# Side-chain replacements in an antibody Fv against a phage tail protein

The target is a phage tail protein from Aeromonadaceae: MKEATIICDALLEKLASVTSLSDEEQICDSDPQIDQHTPLPLAHFRELSEGKPERRGREWKRTRNIQVDLYQPASAGRAGRDQLLSEVLAALVPSTAGIPLPGTSLLTIAVGNINLEPEEVGSDTLLTSIQFSLTYTASL

Starting Fv: VH: QITLKESGPTLVKPTQTLTLTCTVSGFSLTNYDVNWIRQPPGKALEWLGVIWSDGDTNYNAAFMSRLTITKDNSKNQVVLTMNNMDPVDTATYYCARPSTLGSRKYFRYWGQGTLVTVSS VL: DIQMTQSPSSLSASVGDRVTITCKASQDVDYELAWYQQKPGKAPKLLIYDAVLPPTGVPDRFSGSGYGTDFTFTISSLQPEDIATYFCQQVDSYPWTFGQGTKLEIK

Modelled complex:
């Protein structure tokens, strides 16, 4: 689905507009290897699944499920975790006014489950996972 | 903070071998591919080849008989070697790294370039 | 190899004008198209990727459109610092190939 690729690249660029993720080393679309040298916070963009298409006249209505994993230092605490979560939601969700790409439109971004991993004794890193459902139009 | 810098000779005689070094900083060569691109004076850019993070290479068929790209990950260096230089090979040579975004296909980071003149 | 043909080869415009440059691929490259700005003596600067997306930090006046073989780059209101050569690049298939460029001058 070429349409979904362009939409996902547009969302990755919107993640890059978040002030605390402004270094592109802080955004990845492949499995990160978190260590002491990893630039944090880090956003990992994951494409999970594609739903069944629905016919819509001469085009298809499709759904792609994605997840954004946010890694932060444990020192960020509850307040830092919630701040980054709010910034990411604010960057991605209000962008539903349709991305003007030839042959496709992003119709909706729906926020799914948000997993707030509890702080563990001895852990240096917090993990927040946000599921999204992207509804878009496609040819064929 | 991400930088690439080309270094090497600026004058090469016909038939000689050109060796250029791209020194990188702000990223690891184990995580990113590096490309070589050249631009003859007043002409279009020409892609020469790439060395991937795993050390594999892909060369433009027009140059592959005389082109070699190697790297040393621990020294942050990528090396271009081009045999049998000719005056038509006079160009500014760039090394470049793709952006993380756009499926790692688009050259966001470039060296300043080095002009290599091939003449007697 | 995929040939990239730009039009026009040069162009002169006034500050505030809308500027349009086109790029035609010899075969279908889908959305896999970039636009670059190159000032004299400098390396290219990426302005547009995936045919339509500006990287963060690129001014809003720069835009791209197109799909397949026909692509358009637009400067909505020309500024003095936009004097440069602009060119496209396809990244659909090896070897990556570039347009010959469009030299933009201010009247």
């Amino acid at each position: 689905m070429k349409e979904a690729t362009i939409i996902c690249d547009a969302l990755l660029e919107k993640l890059a507009s978040v002030t605390s993720l402004s270094d592109e080393e802080q955004i990845c679309d492949s499995d990160p290897q978190i260590d002491q040298h990893t630039p944090l916070p880090l956003a990992h963009f994951r494409e999970l699944s594609e739903g069944k298409p629905e016919r819509r006249g001469r085009e298809w209505k499709r759904t792609r499920n994605i997840q954004v994993d946010l890694y932060q230092p444990a020192s960020a605490g509850r307040a830092g975790r919630d701040q980054l979560l709010s910034e990411v939601l604010a960057a991605l969700v209000p962008s539903t006014a349709g991305i003007p790409l030839p042959g496709t439109s992003l119709l909706t971004i729906a926020v799914g489950n948000i997993n707030l991993e509890p702080e563990e004794v001895g852990s240096d890193t917090l993990l927040t996972s946000i599921q999204f459902s992207l509804t878009y139009t496609a040819s064929l | 903070q991400i930088t690439l810098k080309e270094s090497g000779p600026t004058l090469v005689k016909p038939t000689q071998t050109l060796t250029l070094t791209c020194t990188v900083s702000g990223f690891s060569l184990t995580n990113y591919d590096v490309n070589w691109i050249r631009q003859p004076p007043g002409k279009a850019l020409e892609w020469l080849g790439v060395i991937w993070s795993d050390g594999d290479t892909n060369y433009n068929a027009a140059f592959m008989s005389r082109l070699t790209i190697t790297k040393d990950n621990s020294k942050n260096q990528v090396v271009l070697t081009m045999n049998n230089m000719d005056p038509v090979d006079t160009a500014t040579y760039y090394c470049a790294r793709p952006s993380t975004l756009g499926s790692r296909k688009y050259f966001r980071y470039w060296g300043q370039g080095t002009l290599v003149t091939v003449s007697s | 190899d995929i040939q990239m043909t730009q039009s026009p080869s040069s162009l002169s415009a006034s500050v505030g004008d809308r500027v349009t440059i086109t790029c035609k691929a010899s075969q279908d490259v889908d959305y896999e198209l970039a636009w670059y700005q190159q000032k004299p003596g400098k390396a290219p600067k990426l302005l547009i990727y995936d045919a339509v997306l500006p990287p963060t930090g690129v001014p809003d006046r720069f835009s791209g459109s197109g799909y397949g073989t026909d692509f358009t780059f637009t400067i909505s209101s020309l500024q003095p610092e936009d004097i440069a050569t602009y060119f496209c690049q396809q990244v659909d298939s090896y070897p990556w190939t570039f347009g010959q460029g469009t030299k933009l001058e201010i009247k």

All structures and binding outcomes here are computed predictions, not measurements.

## Step 1. Heavy-chain positions 32, 99 and 103

The first variant has histidine in place of H:Tyr32, threonine in place of H:Ser99 and glycine in place of H:Ser103. (H: and L: mark the heavy and light chains, each numbered sequentially; target residues have no prefix.) In the starting design, our first reference, H:Tyr32 rests against Glu25, H:Ser99 hydrogen-bonds to Glu24 and H:Ser103 grazes Asp9.

Taken as a whole, the variant is predicted to bind about as tightly as the reference, which stands. Histidine adds a hydrogen bond to Glu25, threonine keeps the one to Glu24, and glycine gives up a marginal contact, so the chemistry seems largely conserved.

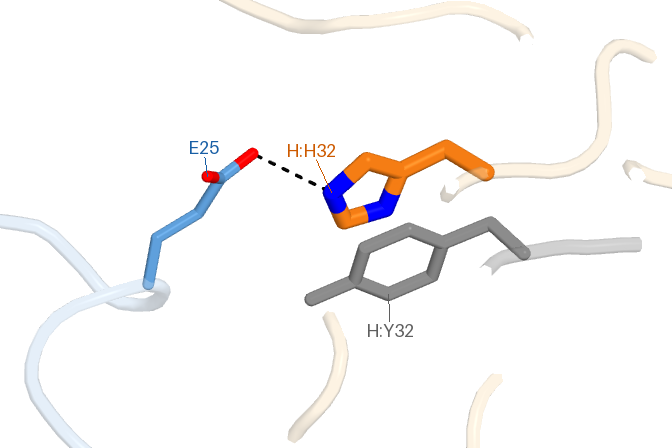
Histidine in place of H:Tyr32 beside Glu25, with the old side chain gray, the new one orange and target residues blue. Throughout, dashed lines are the polar contacts of just the one model drawn; the description keeps to bonds found in a majority of the models.

## Step 2. Heavy-chain positions 99, 101 and 108

CDR-H3 receives lysine in place of H:Ser99, isoleucine in place of H:Leu101 and asparagine in place of H:Arg108. The serine hydrogen-bonds to Glu24, the leucine lies against Glu13 and the arginine just reaches Glu24.

What these replacements do is boost predicted binding, and the variant becomes the reference. Lysine forms salt bridges with Glu13 and Glu24, isoleucine settles against Leu12 and Ile27, and asparagine stays peripheral. Charge pairing and hydrophobic packing may outweigh the loss of H:Arg97's salt bridge to Glu24, but no single replacement can be credited.

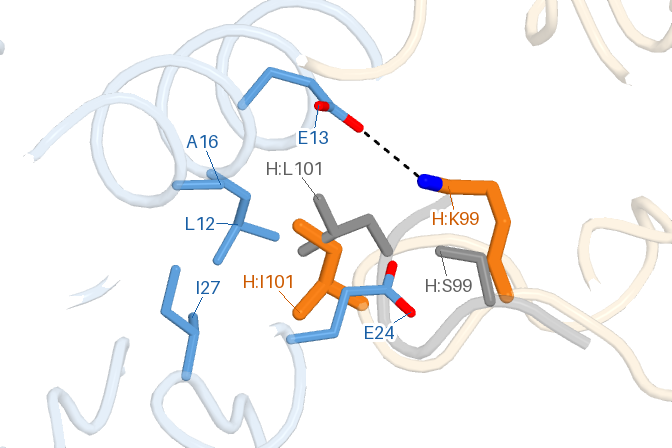
Isoleucine in place of H:Leu101 and lysine in place of H:Ser99, with Leu12, Glu13, Glu24 and Ile27.

## Step 3. Light-chain position 30

Next comes tryptophan in place of L:Asp30, a CDR-L1 residue in faint contact with Lys2.

The effect on modelled binding is strongly negative, so aspartate stays. Tryptophan finds no stable partner, and L:Tyr49 loses contact with Asp9. Trading a negative charge near Lys2 for a bulky ring may be costly, though the contacts hardly explain so large a drop.

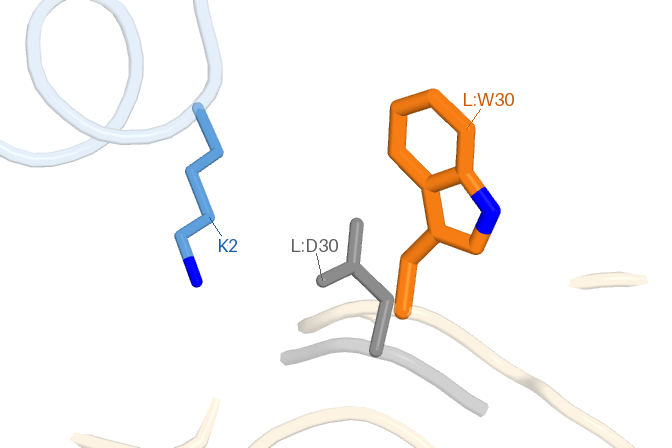
Tryptophan in place of L:Asp30, with Lys2.

## Step 4. Heavy-chain positions 100 and 101, light-chain position 52

This step puts serine in place of H:Thr100, leucine in place of H:Ile101 and alanine in place of L:Val52. The threonine hydrogen-bonds to Glu24 and leans on it, the isoleucine contacts Leu12 and Ile27, and the valine, in CDR-L2, meets Pro100.

The variant is expected to bind far less tightly than the reference and is set aside. It cannot be placed reliably on the target, so its contacts are unknown. Trimming or reshaping several branched side chains at once may loosen the fit.

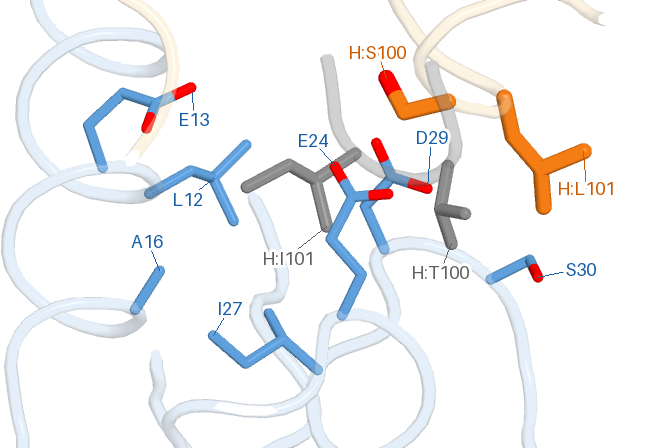
Leucine in place of H:Ile101 and serine in place of H:Thr100, overlaid on the reference pose near Leu12, Glu24 and Ile27.

## Step 5. Heavy-chain position 29

CDR-H1 takes arginine in place of H:Leu29, which has no lasting contact with the target.

What arginine does, basically, is improve predicted binding, and it is carried forward. The new residue lies against Glu25 and makes backbone-mediated hydrogen bonds with it. H:Phe27 now meets Glu24 and Glu25, and framework residue H:Ile2 reaches Glu24. The gain probably comes from drawing this region onto the acidic pair, although the arginine forms no salt bridge.

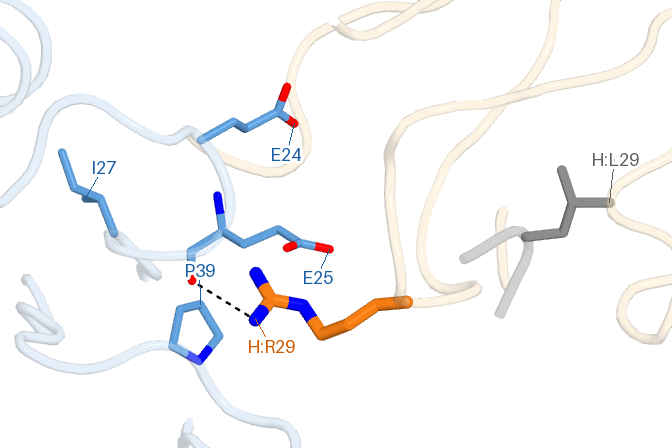
Arginine in place of H:Leu29 near Glu24 and Glu25, with the earlier binder overlaid on the new pose.

## Step 6. Heavy-chain position 103

Here lysine stands in place of H:Ser103, which only brushes Asp9.

The computed effect on binding is roughly neutral, and serine remains. Lysine skims Thr5 and Asp9 without forming a salt bridge, suggesting that merely bringing opposite charges near each other is not enough.

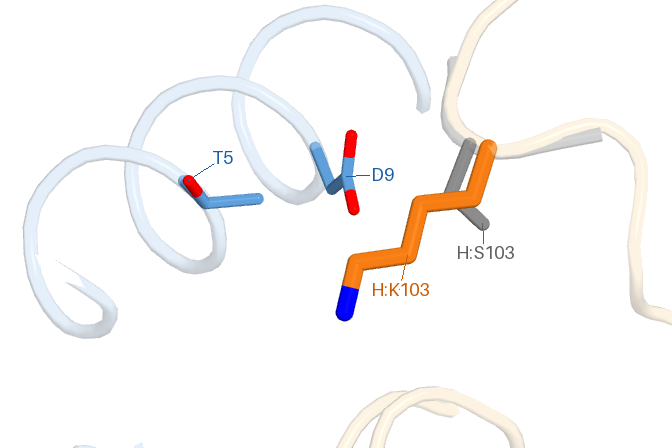
Lysine in place of H:Ser103, with Thr5 and Asp9.

## Step 7. Heavy-chain position 100, light-chain position 53

The replacements are glycine in place of H:Thr100, which hydrogen-bonds to Glu24, and isoleucine in place of L:Leu53, which covers Ile6, Asp9, Ala10 and Pro100.

By prediction, this variant may well bind as tightly as the reference, which is retained. Glycine loses the hydrogen bonds, while isoleucine stays on the target helix and exchanges Pro100 for Glu13. Either the threonine's bonds contribute little or the two changes offset each other.

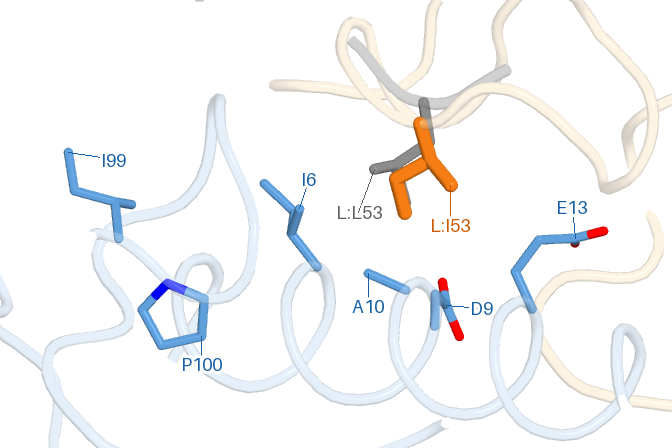
Isoleucine in place of L:Leu53, with Ile6, Asp9, Ala10, Glu13 and Pro100.

## Step 8. Heavy-chain positions 27 and 103, light-chain position 50

This variant carries serine in place of H:Phe27, tyrosine in place of H:Ser103 and histidine in place of L:Asp50. The phenylalanine lies across Glu24 and Glu25, H:Ser103 grazes Asp9, and L:Asp50 holds its negative charge close to that same acid.

What the combination does is reduce expected binding, so it is dropped. Histidine and the tyrosine backbone hydrogen-bond to Asp9, and the new serine to Glu25. However, the phenylalanine's packing disappears and H:Ile101 leaves Leu12, losses that may outweigh the polar gains.

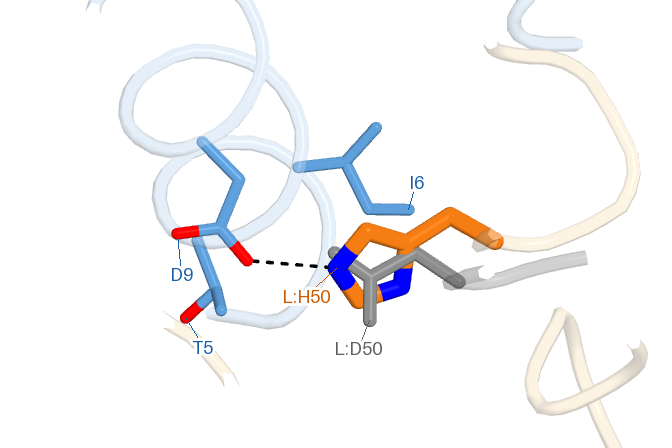
Histidine in place of L:Asp50, with Thr5, Ile6 and Asp9.

## Step 9. Heavy-chain positions 29, 99 and 101

Three starting residues return: leucine in place of H:Arg29, serine in place of H:Lys99 and leucine in place of H:Ile101. In the reference, the arginine holds Glu25, the lysine pairs with Glu13, and the isoleucine contacts Leu12 and the loop from Ile27 to Asp29.

The effect on predicted binding is sharply negative, and the reference is kept. The Fv shifts, position 29 disengages, the salt bridge vanishes and H:Leu101 leaves the loop to lie on Leu12 and Glu13. H:Ile2 and H:Phe27 also lose contacts, which suggests that these interactions support one another.

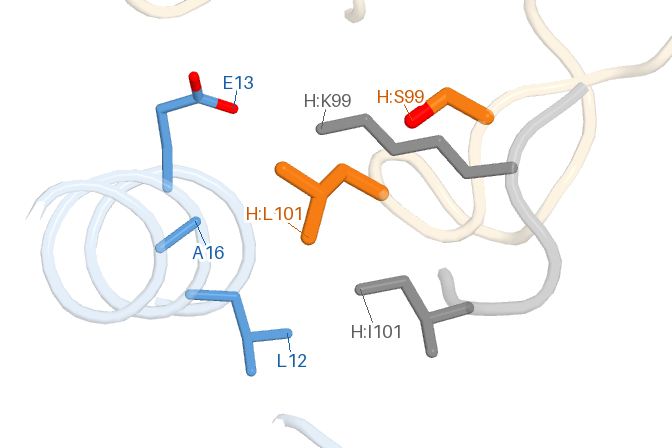
Leucine in place of H:Ile101 and serine in place of H:Lys99 near Leu12, Glu13 and Ala16, with the earlier binder overlaid on the new pose.

## Step 10. Heavy-chain position 99

Now the only change is serine in place of H:Lys99, which bridges to Glu13 and rests against Glu24.

Taken alone, the serine variant is predicted to bind about as tightly as the reference, so lysine stays. Serine scarcely reaches Glu24, and the salt bridge thus appears dispensable here. The loss in step 9 more likely involves position 29, position 101 or both.

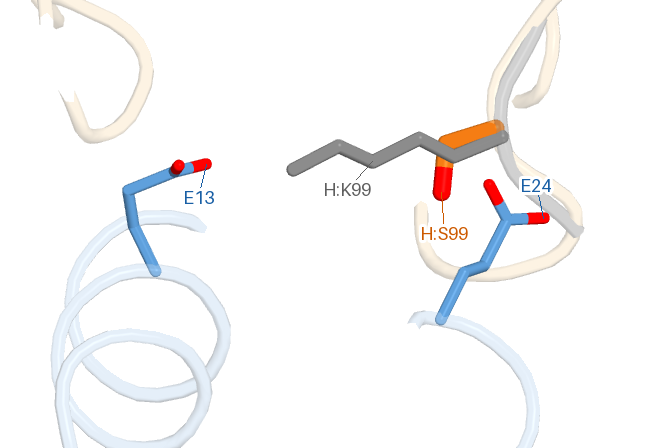
Serine in place of H:Lys99, with Glu13 and Glu24.

## Step 11. Heavy-chain position 28, light-chain position 56

This step introduces valine in place of H:Ser28 and asparagine in place of L:Thr56. The serine hydrogen-bonds to Glu25 and the threonine to Glu13, each through both backbone and side chain.

What the pair does is strengthen modelled binding, giving a new reference. Valine keeps the backbone bond to Glu25. Asparagine keeps its own to Glu13, while also bonding to that residue's backbone and nestling against it. A closer fit around Glu13 is a plausible cause, but valine's share cannot be separated.

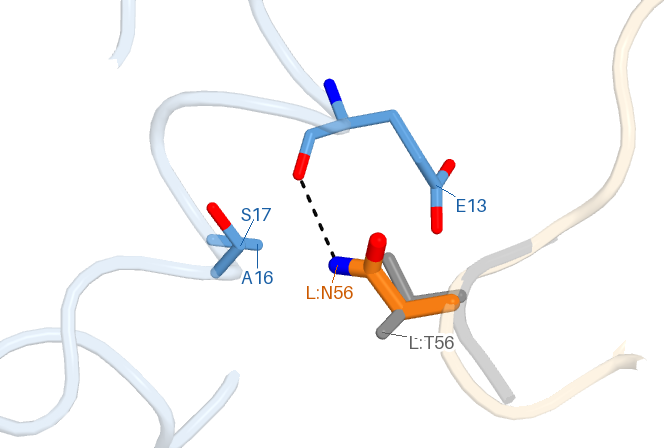
Asparagine in place of L:Thr56, with Glu13, Ala16 and Ser17.

## Step 12. Heavy-chain position 100, light-chain position 31

Lysine goes in place of H:Thr100, a hydrogen-bond partner of Glu24, and valine in place of L:Tyr31, which sits against Lys2 and Ile6.

The expected effect on binding is about neutral, and neither is adopted. Lysine gains a salt bridge to Glu25, and valine keeps the tyrosine's partners. Meanwhile H:Ile2 and H:Phe27 leave Glu24 and H:Arg29 loses a backbone bond to Glu25, perhaps cancelling the gain.

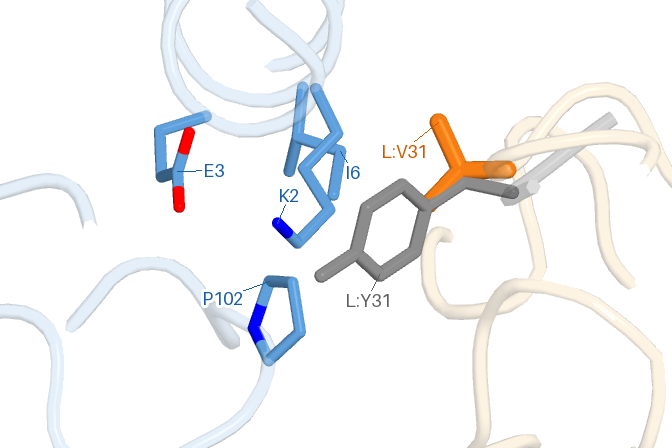
Valine in place of L:Tyr31, with Lys2, Glu3, Ile6 and Pro102.

## Step 13. Heavy-chain position 27, light-chain position 50

The variant has tyrosine in place of H:Phe27, which spans Glu24 and Glu25, and histidine in place of L:Asp50, the acid facing Asp9.

These replacements basically leave predicted binding as it was, and the reference holds. Histidine contacts Ile6 and hydrogen-bonds to Asp9, but tyrosine meets only Glu25, and H:Arg29 loosens its grip there. Relief of charge repulsion may balance these losses. Histidine alone therefore seems an unlikely cause of the decline in step 8.

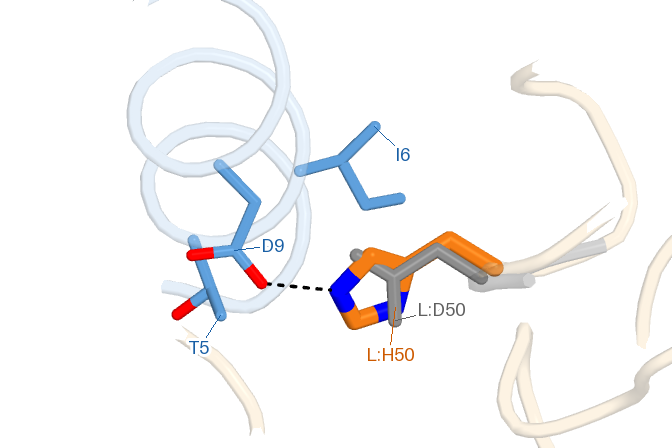
Histidine in place of L:Asp50, shown with Thr5, Ile6 and Asp9.

## Step 14. Heavy-chain positions 28 and 98, light-chain position 49

This step puts arginine in place of H:Val28, tyrosine in place of H:Pro98 and aspartate in place of L:Tyr49. The valine backbone bonds to Glu25, the proline grazes Glu24, and the framework tyrosine lies against Glu13 and hydrogen-bonds to it.

The effect on computed binding is strongly negative, and the reference is unchanged. Arginine gains a salt bridge to Asp23, but H:Tyr98 finds no stable partner, L:Asp49 sets a carboxylate beside Glu13, and packing around Glu24 is lost. Repulsion at Glu13 is a reasonable suspect, although removing proline may also reshape CDR-H3.

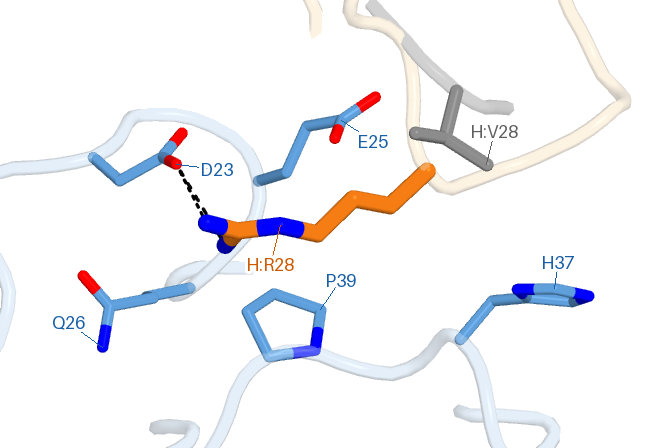
Arginine in place of H:Val28, with Asp23, Glu25 and Pro39.

## The resulting design

The best design is the reference from step 11: VH: QITLKESGPTLVKPTQTLTLTCTVSGFVRTNYDVNWIRQPPGKALEWLGVIWSDGDTNYNAAFMSRLTITKDNSKNQVVLTMNNMDPVDTATYYCARPKTIGSRKYFNYWGQGTLVTVSS VL: DIQMTQSPSSLSASVGDRVTITCKASQDVDYELAWYQQKPGKAPKLLIYDAVLPPNGVPDRFSGSGYGTDFTFTISSLQPEDIATYFCQQVDSYPWTFGQGTKLEIK

It carries H:Val28, H:Arg29, H:Lys99, H:Ile101, H:Asn108 and L:Asn56. Its interface is modelled with confidence, and it is predicted to bind far better than the starting Fv.

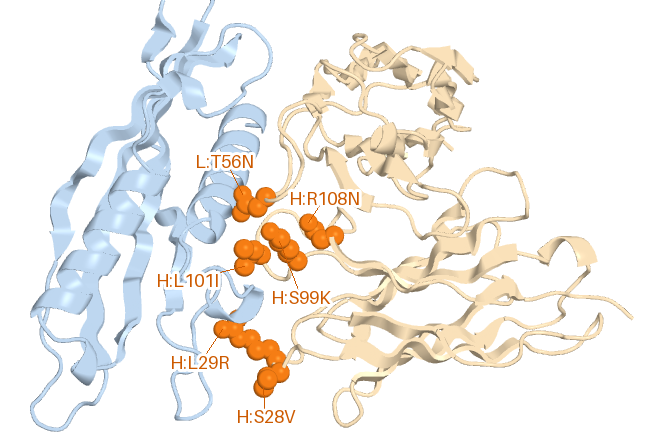
The final complex, with the target pale blue, the binder pale orange and side chains that differ from the start as orange spheres.

## What the target wants from a binder

The site is acidic, yet the predictions favor close packing and hydrogen bonding over simply adding positive charge. At Glu24 and Glu25 they favor arginine at H:29, the only replacement to bring a gain by itself, with an aromatic ring at H:27 and support from H:Arg97 and H:Tyr109. Leu12 and Ile27 appear to suit a branched hydrophobic isoleucine at H:101. Glu13 is held by the hydrogen-bonding side chains of L:Tyr49 and L:Asn56, while Ile6 meets nonpolar surfaces at L:31 and L:53. Positions H:99 and H:103 accept either serine or lysine.

The predictions disfavor tryptophan in place of L:Asp30. Less certainly, since these changes come in combinations, they also disfavor an acid at L:49, a small polar residue at H:27 and a return to leucine at H:101.